# An antibody Fv against 4a-hydroxytetrahydrobiopterin dehydratase

A lysine on one of the target's helices stood out in this site, because both antibody chains converged on it. In the starting design, the heavy chain laid hydrophobic side chains against it, while the light chain supplied a salt bridge and a hydrogen bond. The target was 4a-hydroxytetrahydrobiopterin dehydratase from a yeast of the Saccharomycetales, possibly a single domain of it. All structures and binding effects here were computed, not measured, and may be mistaken.

Target sequence: MINKISKIPPIKLTSQQITGNLIGLRNWVCKDNNTSISKDFNFKNFEDTWSFLTKISMRSHLIGHHPTIVNTYNKVNLKLTTHDCNGLSDIDFKMAKKFDDYYKNYE

Starting Fv: VH: EVQLVESGGGLVQPGRSLRLSCTTSGFTFNVFIISWFRQAPGKGLEWVGFIRIKADDNTAEYAAFVKGRFTISRDDSRSIAYLQMTSLKPEDTAVYYCSRMTMVFRKVDYWGQGTLVTVSS VL: DILMTQTPLSLSVTPGQPASISCKSSQSLADWIGWIYLYWYLQKPGQSPQLLIYEASDRASGVPERFSGSGSGTDFTLKIRRVEAEDVGVYYCMQTKQTPFTFGQGTKVEIK

That lysine was K94. Numbering runs sequentially along each chain, and residues without a heavy-chain or light-chain label belong to the target. Each step was made on, and compared with, the best design so far, called the reference.

## The first CDRs and the light-chain framework

The binder was first modified through heavy-chain F32P + light-chain D31H, and its predicted affinity fell sharply. The phenylalanine had rested on the target's I23, and the aspartate had formed the salt bridge with K94. The variant could not be placed reliably on the target. Proline restricts the backbone and histidine lacks a negative charge, so either could have been responsible.

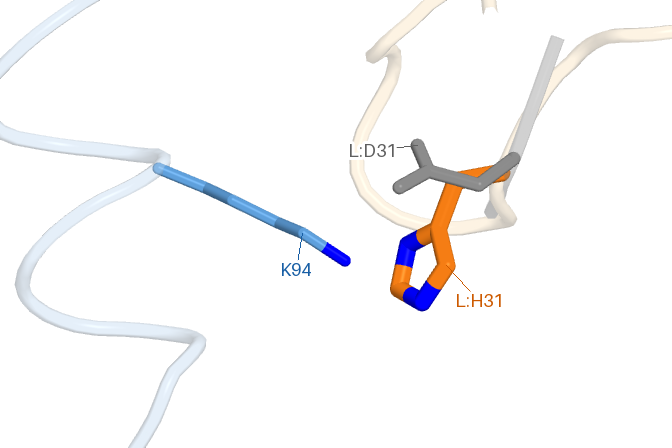
Light-chain D31H beside the target's K94, with the old side chain in gray, the new one in orange and target residues in blue. These views use one predicted model apiece and draw its polar contacts as dashes; the text goes by what most predictions agree on, which may be fewer bonds.

Introduced into the reference, heavy-chain N30F + light-chain Y54F produced no net change in predicted binding. Heavy-chain position 30 kept its hydrogen bond to Q16, which ran through the backbone and so needed no particular side chain, and the new ring added packing there. Light-chain F54 lay against K97 as the tyrosine had. The starting design remained the reference.

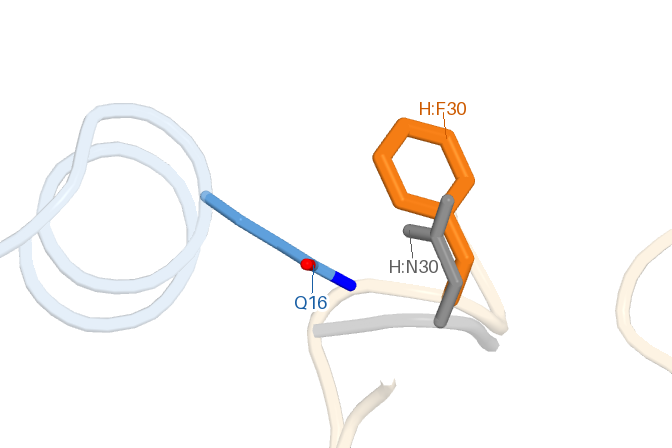
Heavy-chain N30F and the target's Q16.

## CDR-H3 and the neighbouring second CDRs

Introducing heavy-chain F105V greatly lowered the predicted affinity. The phenylalanine had nestled among the target's L25, F93, K94 and K97, whose lysines offer long hydrocarbon stems as well as charges. With valine, no trustworthy complex emerged, probably because it was too short to fill this space.

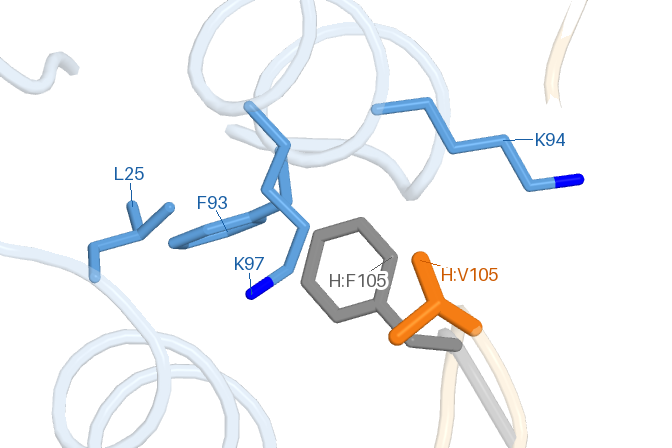
Heavy-chain F105V among the target's L25, F93, K94 and K97.

With heavy-chain V104H, the computed affinity again dropped steeply. Valine had fitted against N21, D90 and K94 while its backbone hydrogen-bonded to N21. The variant had no well-defined binding position, suggesting that this snug spot could not take a larger, polar ring.

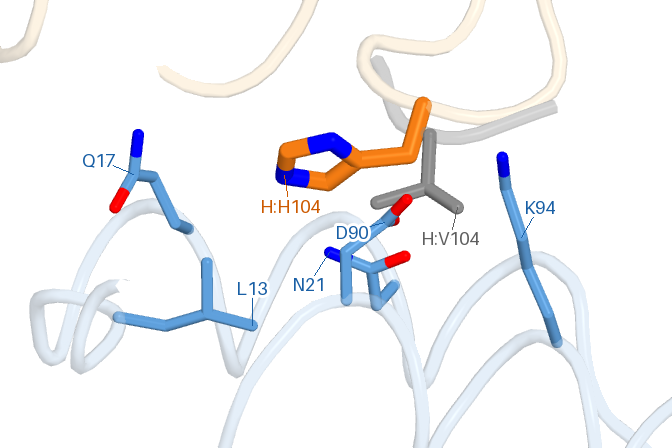
Heavy-chain V104H with the target's N21, D90 and K94.

Heavy-chain M103P + light-chain D58K produced a large loss in predicted binding. The methionine had touched Q17, and the aspartate had paired with K97, though close to the like-charged D101. The model could not settle on a complex. Proline may have distorted CDR-H3, or the new lysine may have been repelled by K97.

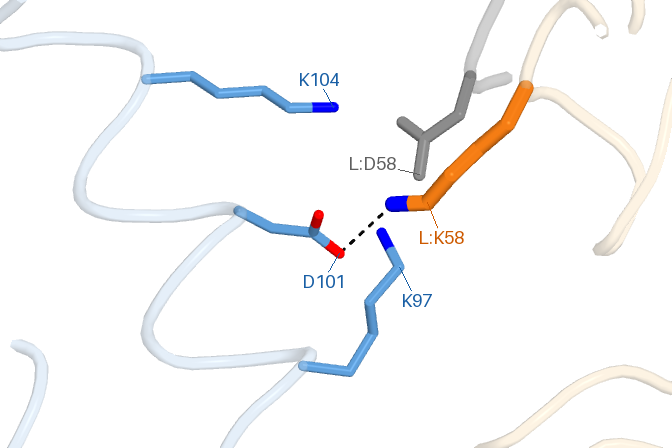
Light-chain D58K near the target's K97, D101 and K104.

Introducing heavy-chain I53K cut the expected affinity severely. Isoleucine had packed against Q16, and with lysine no dependable arrangement was found. A flexible, charged side chain was presumably a poor replacement for a compact hydrophobic one here.

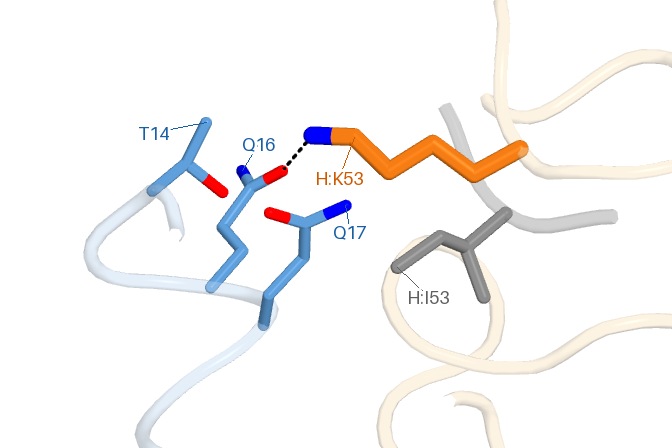
Heavy-chain I53K beside the target's T14, Q16 and Q17.

The next step modified the binder through heavy-chain M103S, and its predicted affinity rose. Methionine's packing on Q17 gave way to a hydrogen bond with N21, whose amide probably suited a polar partner. This design became the reference.

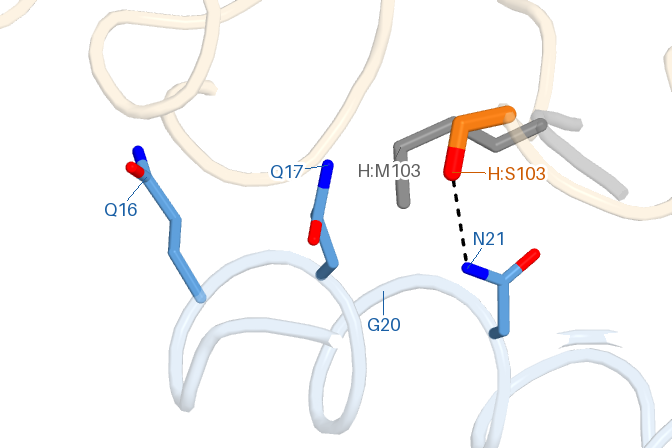
Heavy-chain M103S with the target's Q17 and N21.

Introduced into that reference, heavy-chain S103R + K107R produced a further gain in predicted binding. Heavy-chain R103 kept the hydrogen bond to N21, restored packing on Q17 and formed a salt bridge with D90. Heavy-chain A55 also gained packing and a backbone hydrogen bond at Q17. Heavy-chain R107 sat near the like-charged K97, where the lysine had made no steady contact. The contacts pointed to position 103, though this step could not apportion the credit. Both substitutions were carried forward.

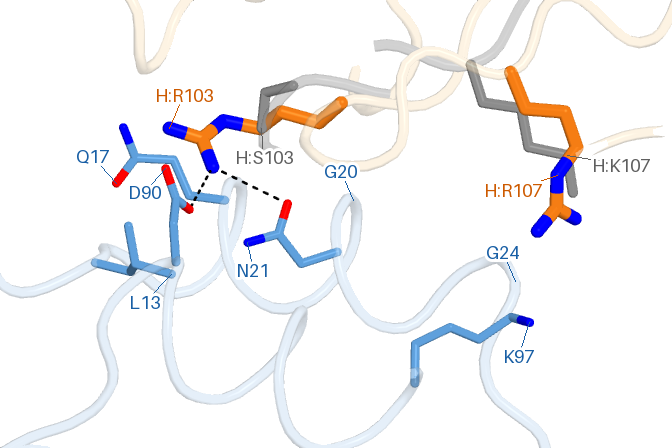
Heavy-chain S103R + K107R with the target's Q17, N21, D90 and K97.

## CDR-H2 and the surface around Q17

Introducing heavy-chain I53K + light-chain D58S lowered the predicted affinity drastically. In the reference, the isoleucine covered Q16 and Q17, and the aspartate bridged K97 and K104. The variant's placement was uncertain. Because heavy-chain I53K had done the same alone, the serine's effect could not be judged.

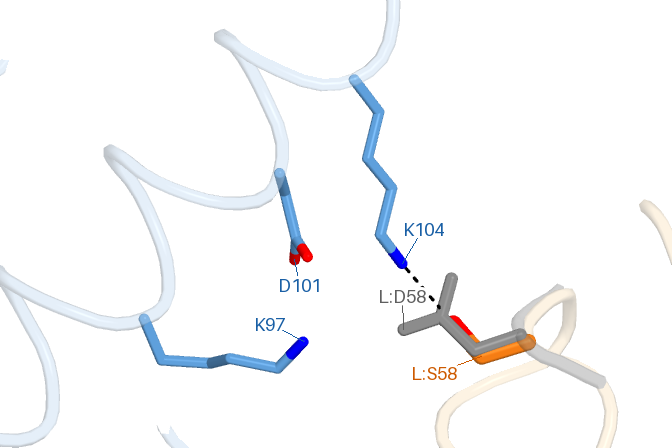
Light-chain D58S near the target's K97, D101 and K104.

When the binder was modified through heavy-chain D57G + R103S, its computed affinity fell a long way. Serine still bonded to N21, but the D90 salt bridge and the packing on Q17 vanished, as did heavy-chain A55's hold on Q17. Serine had improved on methionine, yet it evidently offered fewer interactions than arginine. Heavy-chain position 57 made no steady contact in either form, although glycine may have loosened its loop.

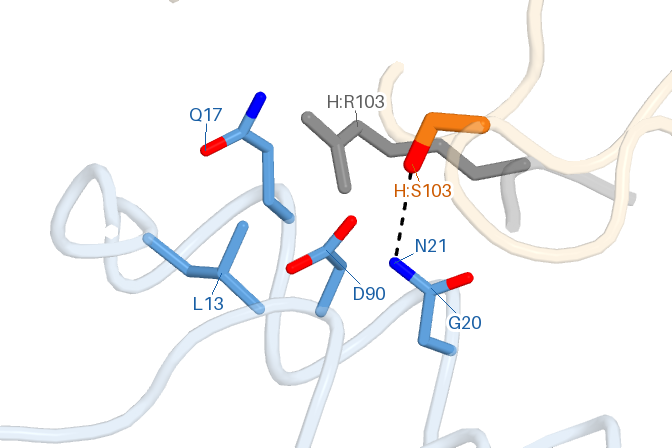
Heavy-chain R103S with the target's Q17, N21 and D90.

Heavy-chain N30K + A55K produced a steep loss in modelled binding. Both original residues had hydrogen-bonded to Q16 through their backbones, and the alanine also bonded to Q17 and pressed against both glutamines. No convincing complex was obtained. Crowding at heavy-chain position 55 was a plausible cause, but the two lysines were not tested separately.

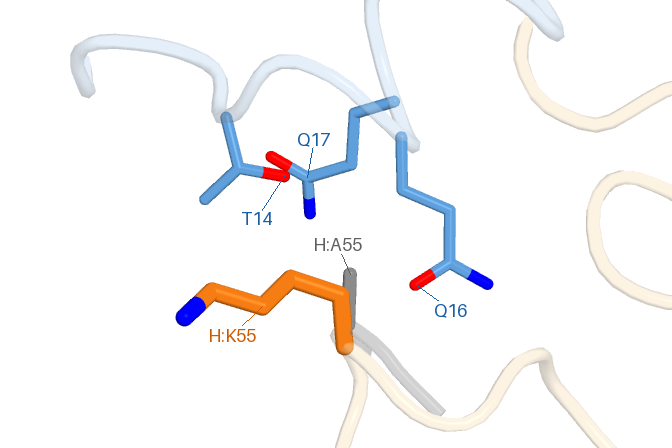
Heavy-chain A55K beside the target's T14, Q16 and Q17.

## Where CDR-H3 and CDR-L1 meet the target

Introducing heavy-chain R103N + light-chain W32L greatly reduced the predicted affinity. The arginine had linked Q17, N21 and D90, and the tryptophan had spread over I5, S6, I63 and I91. The variant could not be positioned with confidence. Both replacements were smaller, and asparagine also gave up the charge that complemented D90.

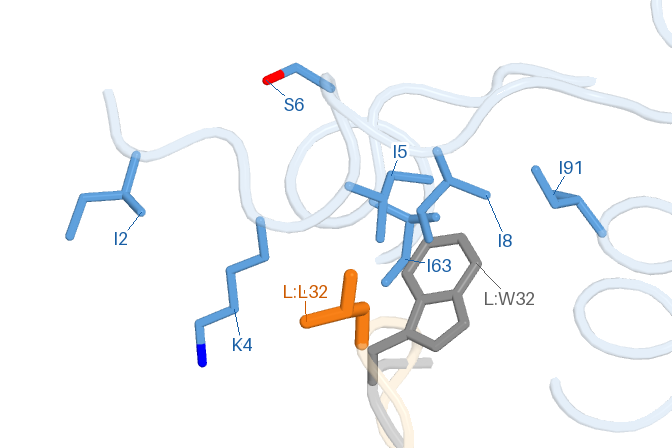
Light-chain W32L with the target's I5, S6, I63 and I91.

The binder was next modified through heavy-chain F105L + R107P, and its expected affinity dropped heavily. Leucine touched G24 and K97 but lost the ring's contacts with L25, F93 and K94. Proline made no steady contact, and heavy-chain V104 lost its backbone bond to N21. The thinner packing echoed the valine result at heavy-chain position 105, though proline may also have reshaped the loop.

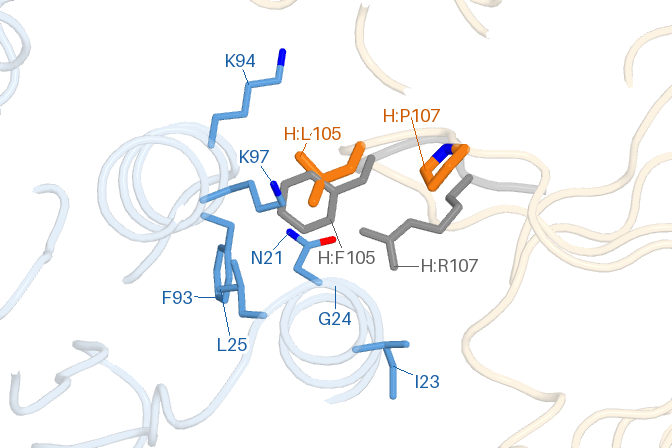
Heavy-chain F105L + R107P with the target's G24, L25, F93, K94 and K97.

Introduced on its own, heavy-chain R103V produced a large loss in predicted binding. Valine's side chain could neither hydrogen-bond to N21 nor pair with D90, and no reliable binding geometry remained. This step isolated the position, and suggested that the reference depended on arginine's reach and polarity.

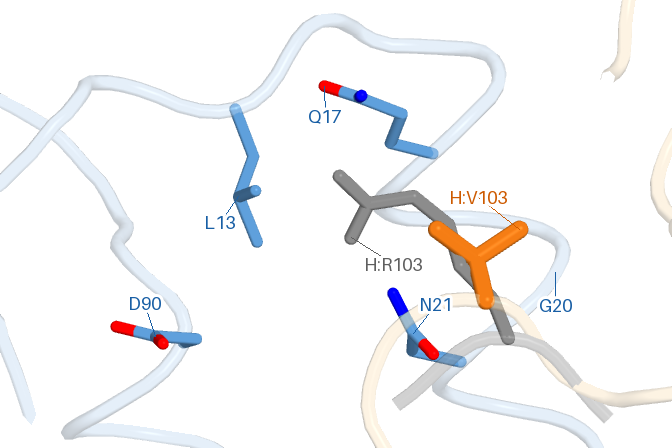
Heavy-chain R103V with the target's Q17, N21 and D90.

Introducing heavy-chain R103G + light-chain W32A lowered the computed affinity by a wide margin. Glycine only grazed N21, leaving Q17 and D90 behind. Alanine brushed K4, I5 and S6 and no longer reached I63 or I91. Removing both large side chains probably left too little surface in contact.

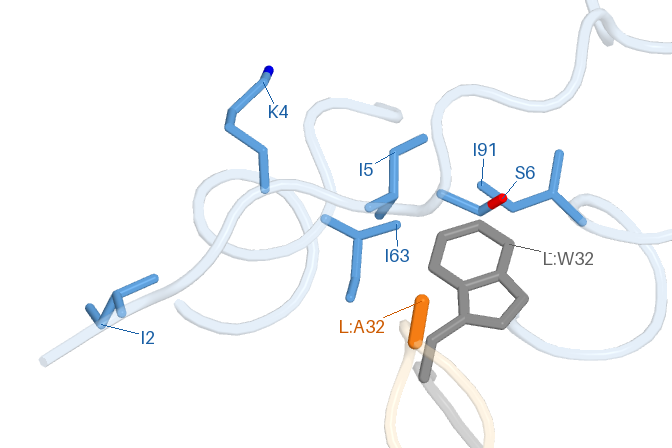
Light-chain W32A with the target's K4, I5, S6, I63 and I91.

With light-chain W32Y + W35F, the predicted affinity rose substantially. Tyrosine stayed on I5 and I63 while releasing S6 and I91, and phenylalanine stayed on K97 while releasing D101. Meanwhile, heavy-chain R107 left the vicinity of K97's charge and hydrogen-bonded to the backbone of G24. The smaller rings may have let the Fv seat better, but their own contacts did not explain the gain, and neither could be credited alone. This design became the reference.

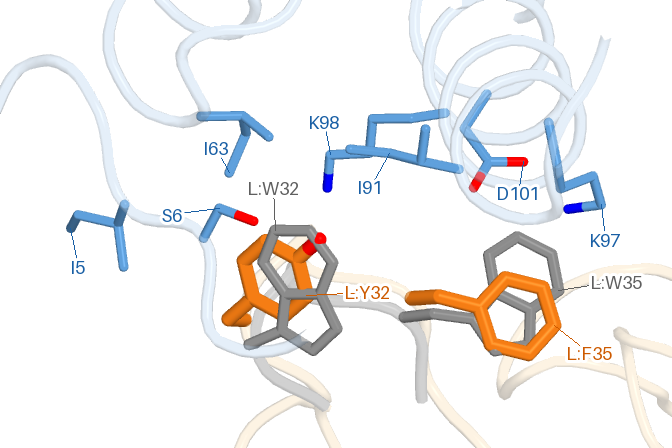
Light-chain W32Y + W35F with the target's I5, I63, I91, K97 and D101.

## The heavy chain along the Q16–G24 helix

Introduced into the new reference, heavy-chain A55V + light-chain Y54L produced a loss in predicted binding. Valine still packed on Q16 and Q17, but alanine's backbone bonds to them disappeared. Heavy-chain N30 lost its bond to Q16, and heavy-chain I53 lost its packing. Light-chain position 54 had no steady contact before or after, so the likelier explanation was that the branched valine held the loop away from the helix.

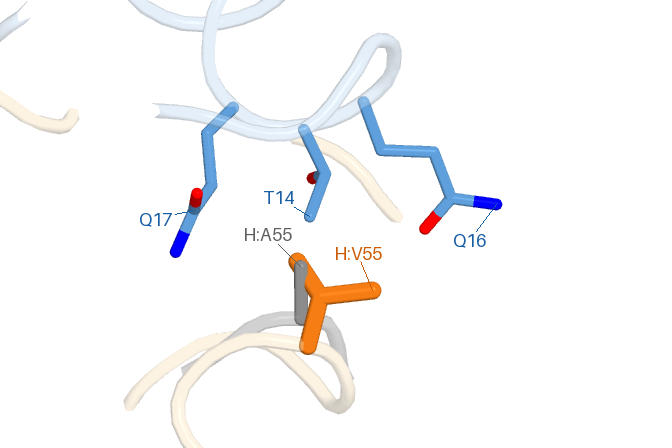
Heavy-chain A55V beside the target's Q16 and Q17.

Introducing heavy-chain R103M + R107K, which restored both starting residues, lowered the predicted affinity sharply. Methionine lay along Q17, G20 and N21 without the hydrogen bond or the D90 salt bridge, and lysine lost arginine's hold on G24. Packing alone apparently could not replace those polar interactions.

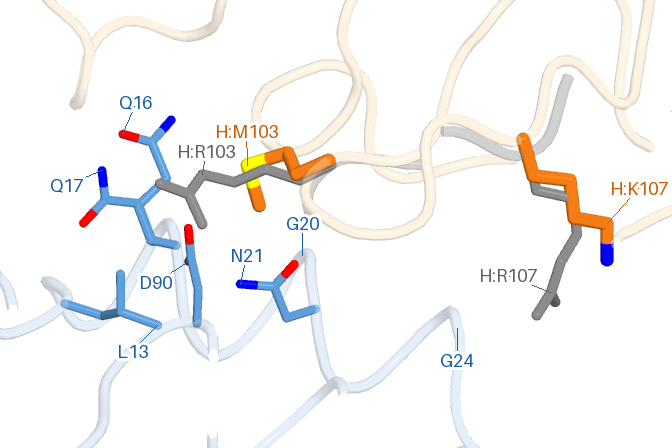
Heavy-chain R103M + R107K with the target's Q17, N21, G24 and D90.

## What the target wants from a binder

The best design overall carried heavy-chain M103R + K107R and light-chain W32Y + W35F. It was predicted to bind far better than the start, with a confidently modelled interface.

Final Fv: VH: EVQLVESGGGLVQPGRSLRLSCTTSGFTFNVFIISWFRQAPGKGLEWVGFIRIKADDNTAEYAAFVKGRFTISRDDSRSIAYLQMTSLKPEDTAVYYCSRMTRVFRRVDYWGQGTLVTVSS VL: DILMTQTPLSLSVTPGQPASISCKSSQSLADYIGFIYLYWYLQKPGQSPQLLIYEASDRASGVPERFSGSGSGTDFTLKIRRVEAEDVGVYYCMQTKQTPFTFGQGTKVEIK

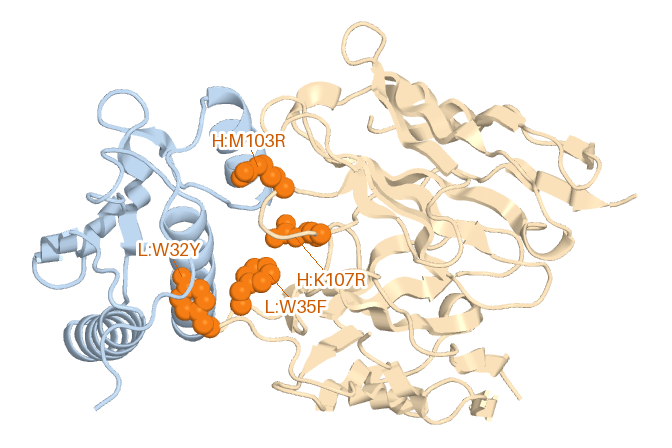
The whole final complex, with the target in pale blue, the binder in pale orange and side chains that differ from the start as orange spheres.

The predictions favored a CDR-H3 with arginine at heavy-chain 103 to span Q17, N21 and D90, a compact valine at 104, and phenylalanine at 105 against L25, F93, K94 and K97. Arginine at heavy-chain 107 added a bond to G24. Beside the target's Q16 and Q17, they favored isoleucine at heavy-chain 53 and a small alanine at 55, which allowed the backbone to approach closely.

On the light chain, the preferred pair was tyrosine at 32, over the target's I5 and I63, and phenylalanine at 35, against K97. Acidic residues at light-chain 31, 55 and 58 met K94, K97 and K104, although their individual worth was never isolated.

The clearest things to avoid, according to the predictions, were valine at heavy-chain 103 or 105, histidine at 104 and lysine at 53. Evidence from paired substitutions also argued against prolines in the contacting loops, extra bulk at heavy-chain 55, nonaromatic residues at light-chain 32, and removing the acids that faced the target's lysines.